# A nanobody against a nodulation protein from Ensifer

The starting design was a nanobody of 124 residues that did not sit in any reliably predicted position on its target, a nodulation protein from Ensifer. The structures and binding effects described here, however reasonable they seem, were all computed, and none was measured.

Target sequence: METQSRGGLKNDGLQAALRRFPDKPLRIRQLMLGSESFRGLCEDLALAERALATIDTFEADVREERRREFEELIVSLADELNQFLT

Starting nanobody: QVQLQESGGGLVQAGGSLRLSCATSTHGFRGINMAWFRQAPGKEREFVAVLNWIDDSTDYANSVKNRFTISRDNAKNTVYLQMNSLKPEDTAVYYCAAQKRSRLSRDEGSYDNWGQGTQVTVSS

Backbone model:
Amino acid sequence: METQSRGGLKNDGLQAALRRFPDKPLRIRQLMLGSESFRGLCEDLALAERALATIDTFEADVREERRREFEELIVSLADELNQFLT
Amino acid sequence: QVQLQESGGGLVQAGGSLRLSCATSTHGFRGINMAWFRQAPGKEREFVAVLNWIDDSTDYANSVKNRFTISRDNAKNTVYLQMNSLKPEDTAVYYCAAQKRSRLSRDEGSYDNWGQGTQVTVSS
Repeated sequence: METQSRGGLKNDGLQAALRRFPDKPLRIRQLMLGSESFRGLCEDLALAERALATIDTFEADVREERRREFEELIVSLADELNQFLT
Repeated sequence: QVQLQESGGGLVQAGGSLRLSCATSTHGFRGINMAWFRQAPGKEREFVAVLNWIDDSTDYANSVKNRFTISRDNAKNTVYLQMNSLKPEDTAVYYCAAQKRSRLSRDEGSYDNWGQGTQVTVSS
């Protein structure tokens, strides 16, 4: 028995942040423990990256609109994460 | 803050269908989860369905699973609840609710913004 979310929203968020900012692993881990806002951004980033990677699961008539939305969202989320880290 | 307005409620015979809409502000909080709750007279408000706006993942109360479908139209900033095979027990005021970035949650306390509600009445 598996849930759709068991595959690692928590772990995927941490991994997404570490991949994008590999030079600040301690700060990322501190923020993951201490900031709900940071955790939420990381989780959203991981979700957006997975959604983009699996874009073919979306209905064909909305696929390109969704792709554009995810690409813009990923840029925005990465910028917000950078603000936490600098 | 996010502004929510429900519509589409009404009177319908048992076995029938109805689609509720929840319009959200165009500049509302992206990264929110959208949910439907309902409250029958004399009962506590109960969870119906929730949708994550990023990846469209969903969760449903057991009592409505396979009969109700939550969905959205990003161009219209609107969330829908398609209700099929309606039963008299589905009679309630239906509320649209929004929460900030979080896991999908069935707990009404996790929701920061609520609509005014729309009445659905299912006659036997």

Residues are numbered sequentially along each chain, without a special antibody scheme. Every replacement was made in the nanobody's binding loops, CDR1, CDR2 and CDR3. Each variant was built from and compared with the working design, the best found up to that point.

## Arginine 30 to tyrosine, asparagine 52 to serine, isoleucine 54 to phenylalanine, aspartate 56 to valine

These replacements were predicted to impair binding. They traded charged groups in CDR1 and CDR2 for a greasier surface, but the nanobody still had no dependable pose from which to read a cause. The starting design was retained.

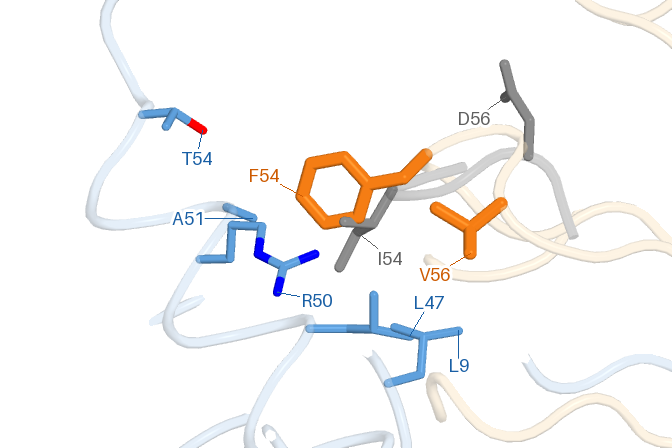
Isoleucine 54 to phenylalanine and aspartate 56 to valine are shown with target Leu47, Arg50 and Ala51, with old side chains gray, new ones orange and target residues blue. Only one of the repeated predictions is pictured each time, with dashes for its possible hydrogen bonds; the text follows the consensus of the predictions, so the two can differ.

## Arginine 30 to threonine, aspartate 56 to threonine, arginine 101 to histidine, arginine 103 to phenylalanine

The result was a predicted loss, and the variant was dropped. It removed positive charge from CDR1 and CDR3 and negative charge from CDR2, yet its placement remained too uncertain for contacts to explain the outcome.

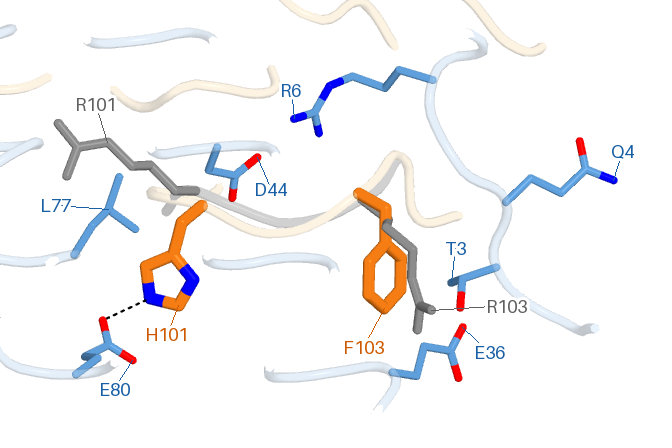
Arginine 103 to phenylalanine and arginine 101 to histidine appear with target Glu36, Asp44, Leu77 and Glu80.

## Tryptophan 53 to arginine, aspartate 56 to glycine, arginine 101 to serine, serine 110 to leucine

This variant was predicted to bind more weakly and was set aside. Reshaping CDR2 and CDR3 together again yielded no clear binding site, so no single replacement could be blamed.

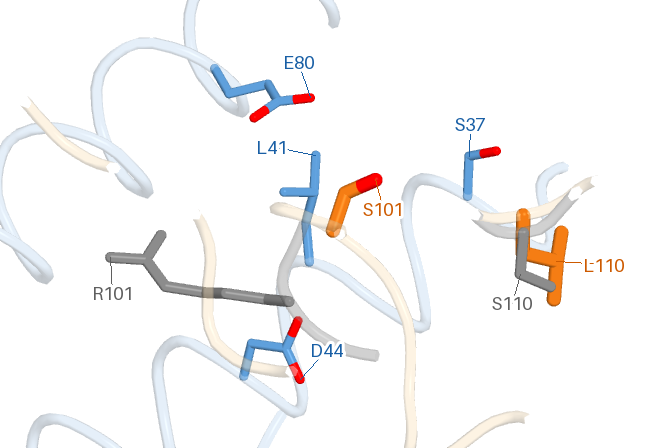
Arginine 101 to serine and serine 110 to leucine are drawn with target Ser37, Leu41, Asp44 and Glu80.

## Isoleucine 32 to valine, tryptophan 53 to arginine, arginine 101 to tyrosine, serine 105 to proline

The combination brought a large predicted gain and became the working design. The nanobody now settled against the target's helices. Val32 in CDR1 rested on target Asp44 and Leu73, while Tyr101 in CDR3 lay against target Leu41, Leu77 and Glu80.

An aromatic ring suits a patch of leucines, and tyrosine's hydroxyl tolerates a polar border. Nanobody Arg53 and Pro105 made no consistent contact, although proline could have stiffened CDR3. Credit belonged to the four replacements as a group.

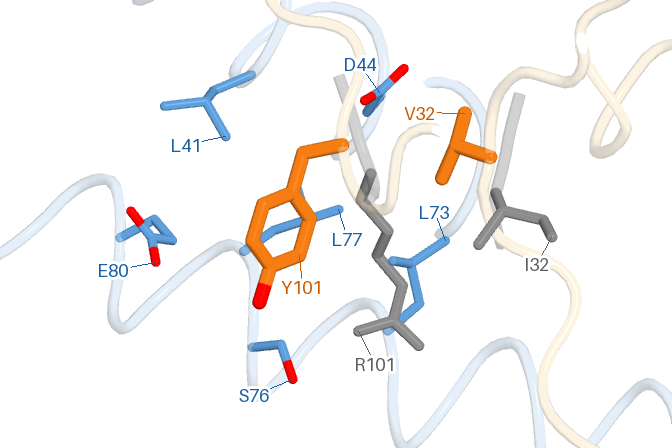
Arginine 101 to tyrosine and isoleucine 32 to valine are shown with target Leu41, Asp44, Leu73, Leu77 and Glu80.

## Glycine 28 to lysine

This single CDR1 replacement was predicted to improve binding greatly, and it was carried forward. Neither residue had a lasting contact with the target, but the interface shifted elsewhere. Nanobody Arg30 met target Ser76, Val32 moved from target Leu73 to Leu77, and framework Arg72 formed a salt bridge with target Glu69. Nanobody Ile54 lost its contact with target Leu73, and Asn74 its hydrogen bond to target Arg66.

The effect was presumably indirect, perhaps through loop shape or overall charge. The contacts did not reveal which.

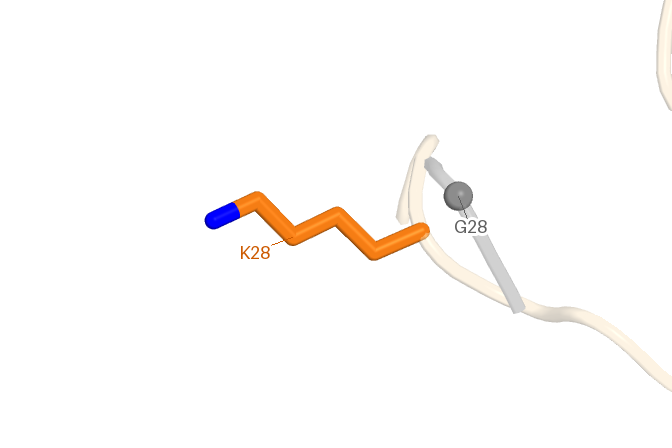
Glycine 28 to lysine is shown, with no target residue near enough to draw.

## Isoleucine 54 to methionine, aspartate 55 to leucine, lysine 100 to arginine, leucine 104 to phenylalanine

A large predicted loss ruled this variant out. In the working design, Ile54 in CDR2 nestled against target Asp44, Leu47 and Ala48 and shared a backbone hydrogen bond with target Arg66, while neighbouring Asp55 touched target Leu47. In CDR3, Lys100 paired with target Glu80 and Leu104 leaned on target Glu36.

The variant had no reliable pose. Three of its replacements preserved general chemical character, suggesting that shape might matter too, but the cause could not be isolated.

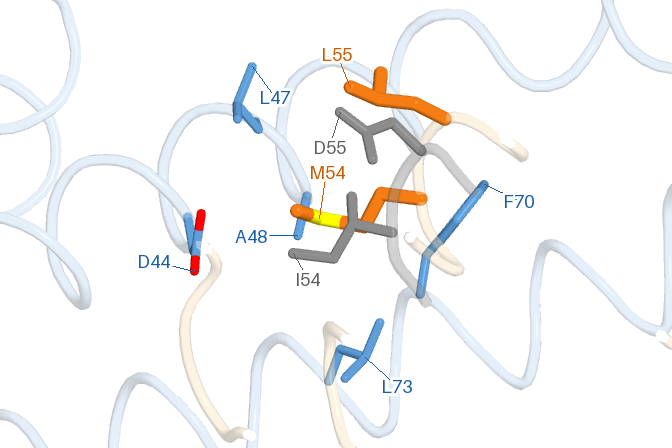
Isoleucine 54 to methionine and aspartate 55 to leucine appear with target Asp44, Leu47, Ala48 and Phe70.

## Valine 32 to histidine, arginine 53 to tyrosine, serine 102 to histidine

These replacements were predicted to impair binding severely and were discarded. Nanobody Val32 and Ser102 had both met target Asp44, the serine through hydrogen bonds. Nanobody Arg53 by now had a salt bridge to target Glu69 and a backbone hydrogen bond with target Arg66.

The pose became uncertain. Two rings in place of small side chains may have crowded target Asp44, and tyrosine could not supply the arginine's charge.

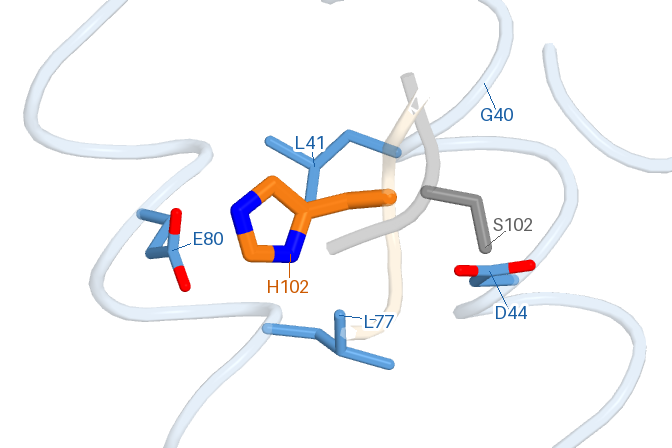
Serine 102 to histidine is drawn with target Gly40, Leu41 and Asp44.

## Aspartate 55 to glutamate, aspartate 56 to glutamate, tyrosine 101 to asparagine, leucine 104 to tyrosine

The variant was predicted to bind more weakly and was not kept. Nanobody Glu56 reached target Arg66 to form a salt bridge, and Tyr104 gained a hydrogen bond to target Glu36. However, Glu55 only grazed target Leu47, and Asn101 touched just target Leu41, where tyrosine had spanned Ser37, Leu41 and Glu80.

Nanobody Arg103 also came against target Gly40 and close to the like charge of target Arg39. Reduced packing and this repulsion may have outweighed the new polar bonds.

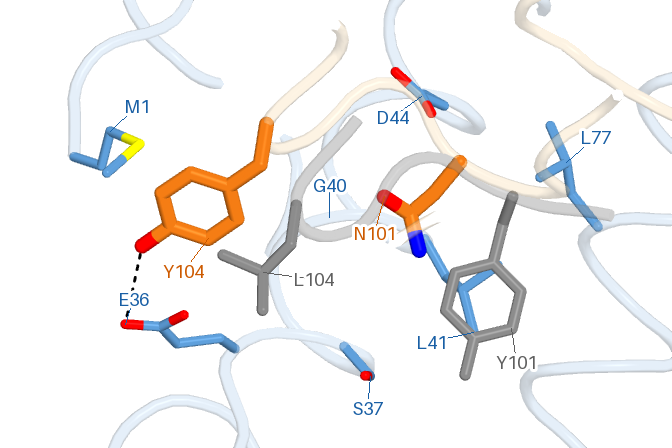
Tyrosine 101 to asparagine and leucine 104 to tyrosine are shown with target Glu36, Ser37 and Leu41.

## Phenylalanine 29 to methionine

On its own, this replacement caused a large predicted loss, leaving the working design unchanged. Phe29 in CDR1 had no regular contact with the target, yet the variant could not be placed reliably. Lost contacts at this position therefore offered no explanation.

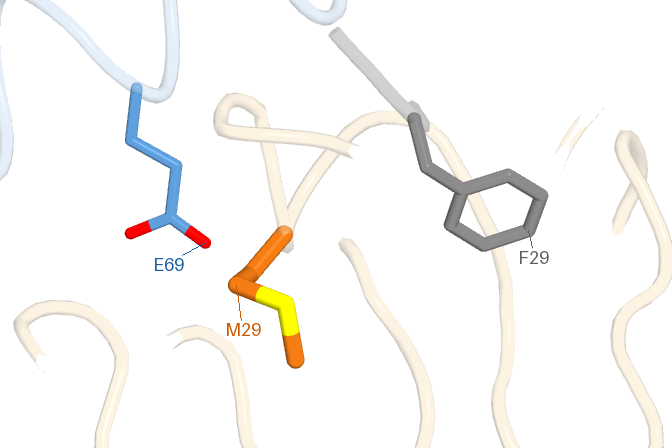
Phenylalanine 29 to methionine appears with target Glu69.

## Glycine 31 to tyrosine, asparagine 52 to arginine, tyrosine 101 to isoleucine

Predicted binding was much weaker, and the variant was rejected. Nanobody Gly31 and Asn52 had only brushed target Leu73 and Asp44, respectively, and there may have been little room for larger side chains. Isoleucine at 101 stayed hydrophobic but lacked the ring's reach. With no trustworthy pose remaining, these possibilities could not be separated.

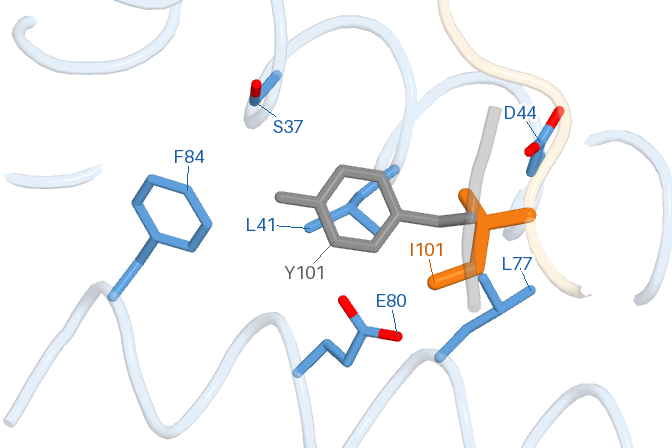
Tyrosine 101 to isoleucine is drawn with target Ser37, Leu41, Leu77 and Glu80.

## Valine 32 to lysine

This replacement was predicted to impair binding greatly and was not adopted. Nanobody Val32 had fitted against target Asp44 and Leu77. Although lysine might have paired with the aspartate, the variant lost its defined pose. The site probably favored a compact nonpolar group over a long charged one, which is costly to remove from water.

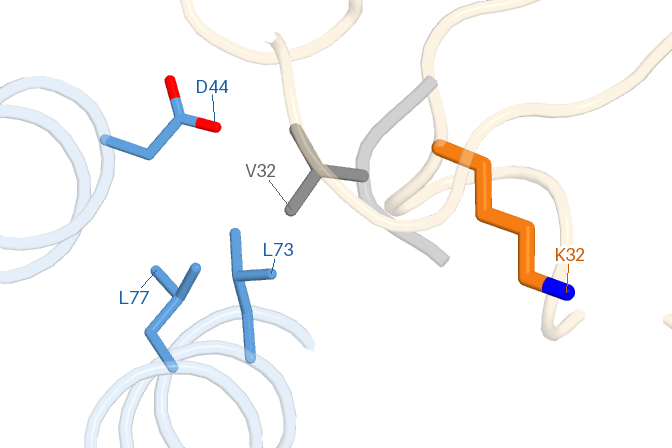
Valine 32 to lysine is shown with target Asp44, Leu73 and Leu77.

## Isoleucine 54 to leucine, lysine 100 to glycine, leucine 104 to aspartate

A predicted loss kept this variant from advancing. Nanobody Leu54 preserved the packing on target Asp44, Leu47 and Ala48, but the backbone hydrogen bond with target Arg66 disappeared, as did the contact between nanobody Asp55 and target Leu47.

In CDR3, Gly100 gave up the salt bridge to target Glu80, and Asp104 no longer touched target Glu36. Removing a positive charge and adding a negative one probably suited this acidic surface poorly.

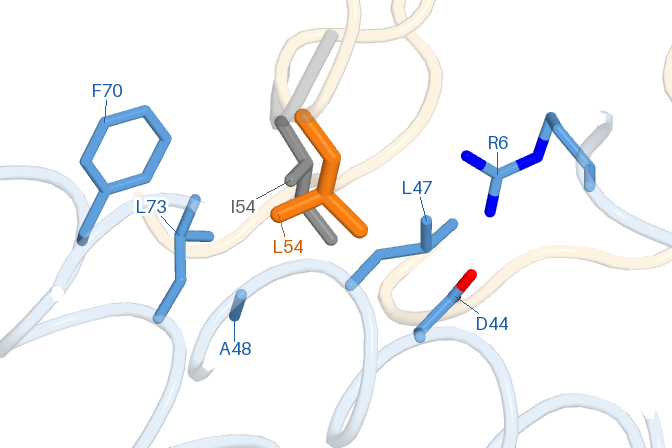
Isoleucine 54 to leucine appears with target Asp44, Leu47, Ala48 and Phe70.

## Lysine 28 to glycine, valine 32 to isoleucine, tyrosine 101 to arginine, leucine 104 to asparagine

The variant was predicted to bind far more weakly and was dropped. Nanobody Arg101 formed a salt bridge with target Glu80 and lay along target Leu41 and Leu77, but the pose shifted. Nanobody Ile32 met target Leu73 instead of Leu77, and Ile54 left target Asp44 and Ala48 for Phe70. Nanobody Arg30 and Asn104 lacked the earlier contacts with target Ser76 and Glu36, while position 28 remained clear of the target.

The added charge pair apparently could not compensate for the altered fit.

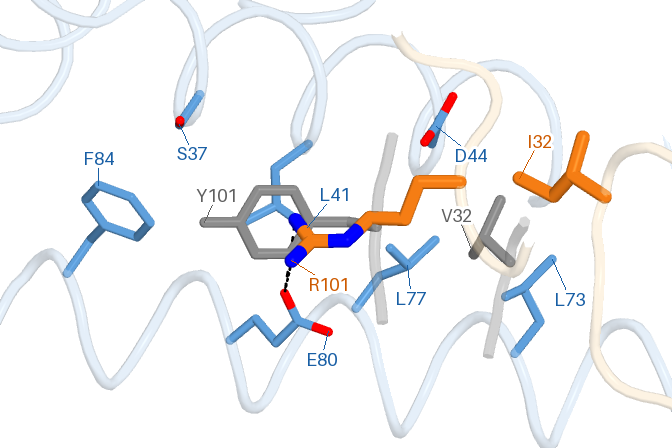
Tyrosine 101 to arginine and valine 32 to isoleucine are drawn with target Leu41, Asp44, Leu73, Leu77 and Glu80.

## Aspartate 55 to proline

The outcome was a large predicted loss, so the working design stood. Nanobody Asp55 had touched target Leu47, and with proline there the pose was no longer credible. Proline restricts the backbone and lacks an amide hydrogen, so it may have distorted the CDR2 turn carrying Arg53 and Ile54.

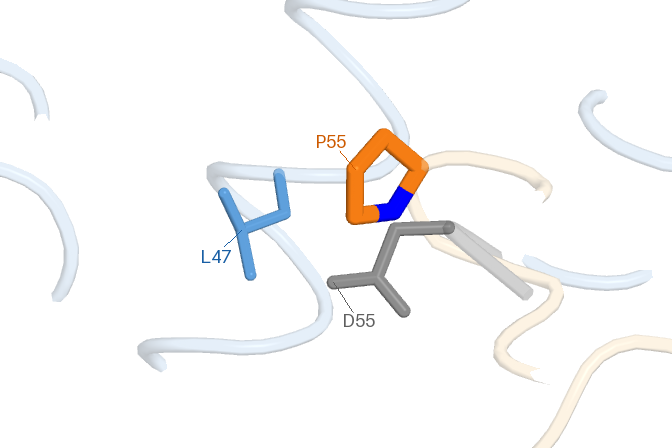
Aspartate 55 to proline is shown with target Leu47.

## Lysine 28 to glycine, phenylalanine 29 to methionine, aspartate 55 to leucine

Together these were predicted to improve binding, and the variant became the working design. The replaced residues made little contact: Gly28 stayed away, Met29 skimmed target Glu72, and Leu55 lost the contact with target Leu47. Elsewhere, nanobody Arg53 gained packing against target Glu69 and Leu73, and framework Asn74 gained a hydrogen bond to target Glu65.

Methionine 29 alone had brought a large predicted loss, and lysine 28 a large predicted gain. Their effects thus seemed to depend on the accompanying residues, perhaps through loop conformation. No one replacement could claim the improvement.

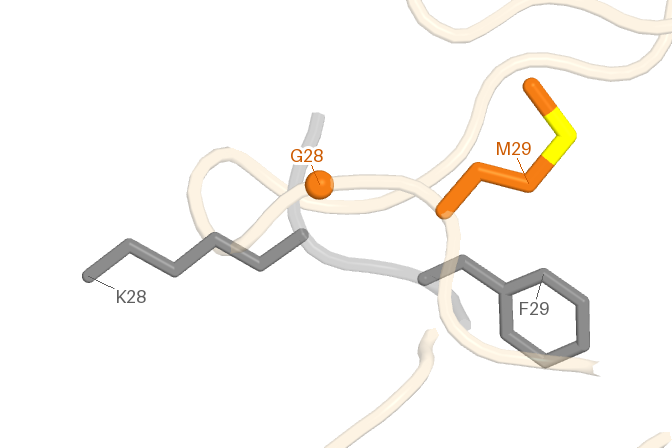
Phenylalanine 29 to methionine and lysine 28 to glycine appear without any target residue close enough to draw.

## Valine 32 to threonine, isoleucine 54 to valine, tyrosine 101 to methionine

These replacements were predicted to impair binding sharply and were abandoned, having left no secure pose. Threonine brought a hydroxyl to the site beside target Leu77, valine offered less bulk to target Leu47 and Ala48, and methionine removed the ring over target Leu41. Each change was modest, but together they probably weakened the main nonpolar contacts of all three loops.

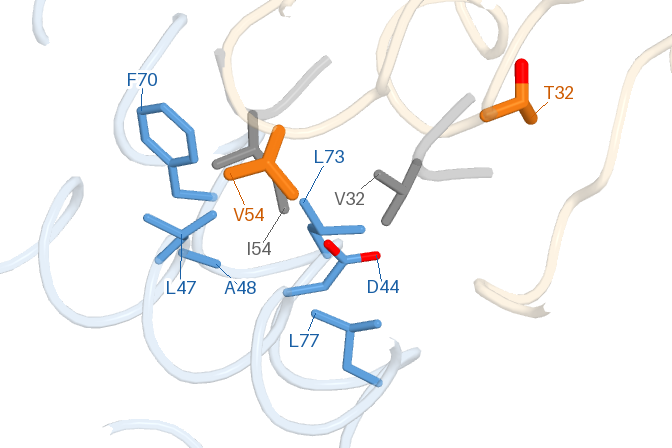
Isoleucine 54 to valine and valine 32 to threonine are drawn with target Asp44, Leu47, Ala48 and Leu77.

## Arginine 103 to histidine

Predicted binding was essentially unchanged, and the arginine was retained. In CDR3, Arg103 had scarcely reached target Ser37, whereas His103 rested against target Glu36 and Ser37. Extra contact at this polar margin apparently added little.

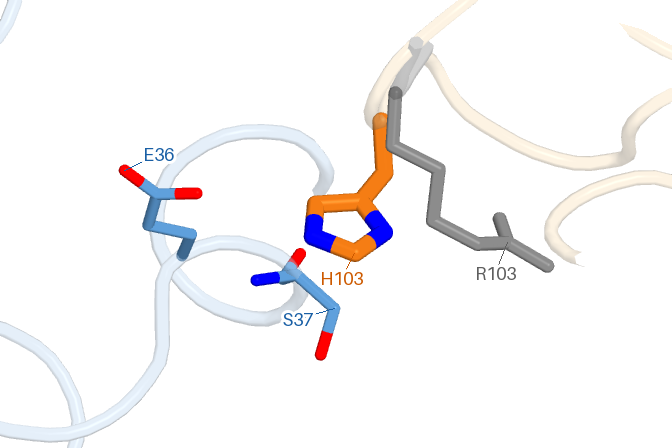
Arginine 103 to histidine is shown with target Glu36 and Ser37.

## The final design

The best design overall carried Met29, Val32, Arg53, Leu55, Tyr101 and Pro105, with position 28 back at its original glycine. It had a confidently modelled interface and was predicted to bind far more tightly than the starting nanobody.

Final sequence: QVQLQESGGGLVQAGGSLRLSCATSTHGMRGVNMAWFRQAPGKEREFVAVLNRILDSTDYANSVKNRFTISRDNAKNTVYLQMNSLKPEDTAVYYCAAQKYSRLPRDEGSYDNWGQGTQVTVSS

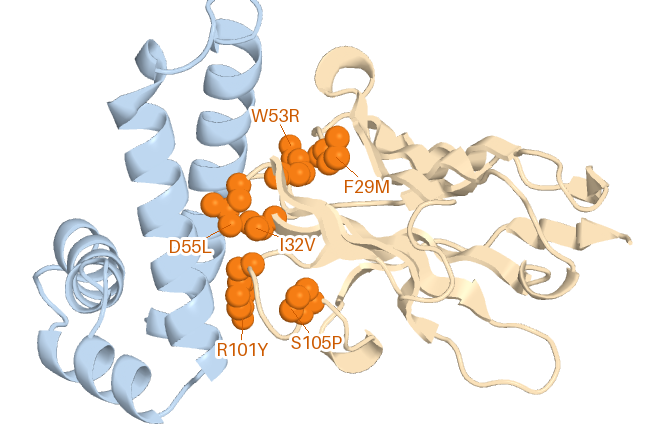
The whole final complex shows the target in pale blue and the nanobody in pale orange, with side chains that differ from the start as orange spheres.

## What the target asked of a binder

The predictions favored nonpolar side chains fitted to the target's helical leucines. These were compact Val32 against target Leu77 and Asp44, branched Ile54 against target Leu47 and Ala48, and aromatic Tyr101 across target Ser37, Leu41 and Glu80.

Around them, the predictions favored partners for the target's acidic groups. Nanobody Lys100 paired with target Glu80, Arg53 and framework Arg72 with target Glu69, and small Ser102 hydrogen-bonded to target Asp44. Framework Asn74 bonded to target Glu65 and Glu69, and nanobody Arg30 added packing on target Ser76. Most of these preferences rested on modelled contacts and grouped replacements.

The clearest things to avoid were lysine at nanobody position 32 and proline at 55, each a large predicted loss on its own. New salt bridges did not rescue variants that disturbed the packing, and positions 28 and 29 were best judged in combination, since their predicted effects depended on the rest of the nanobody.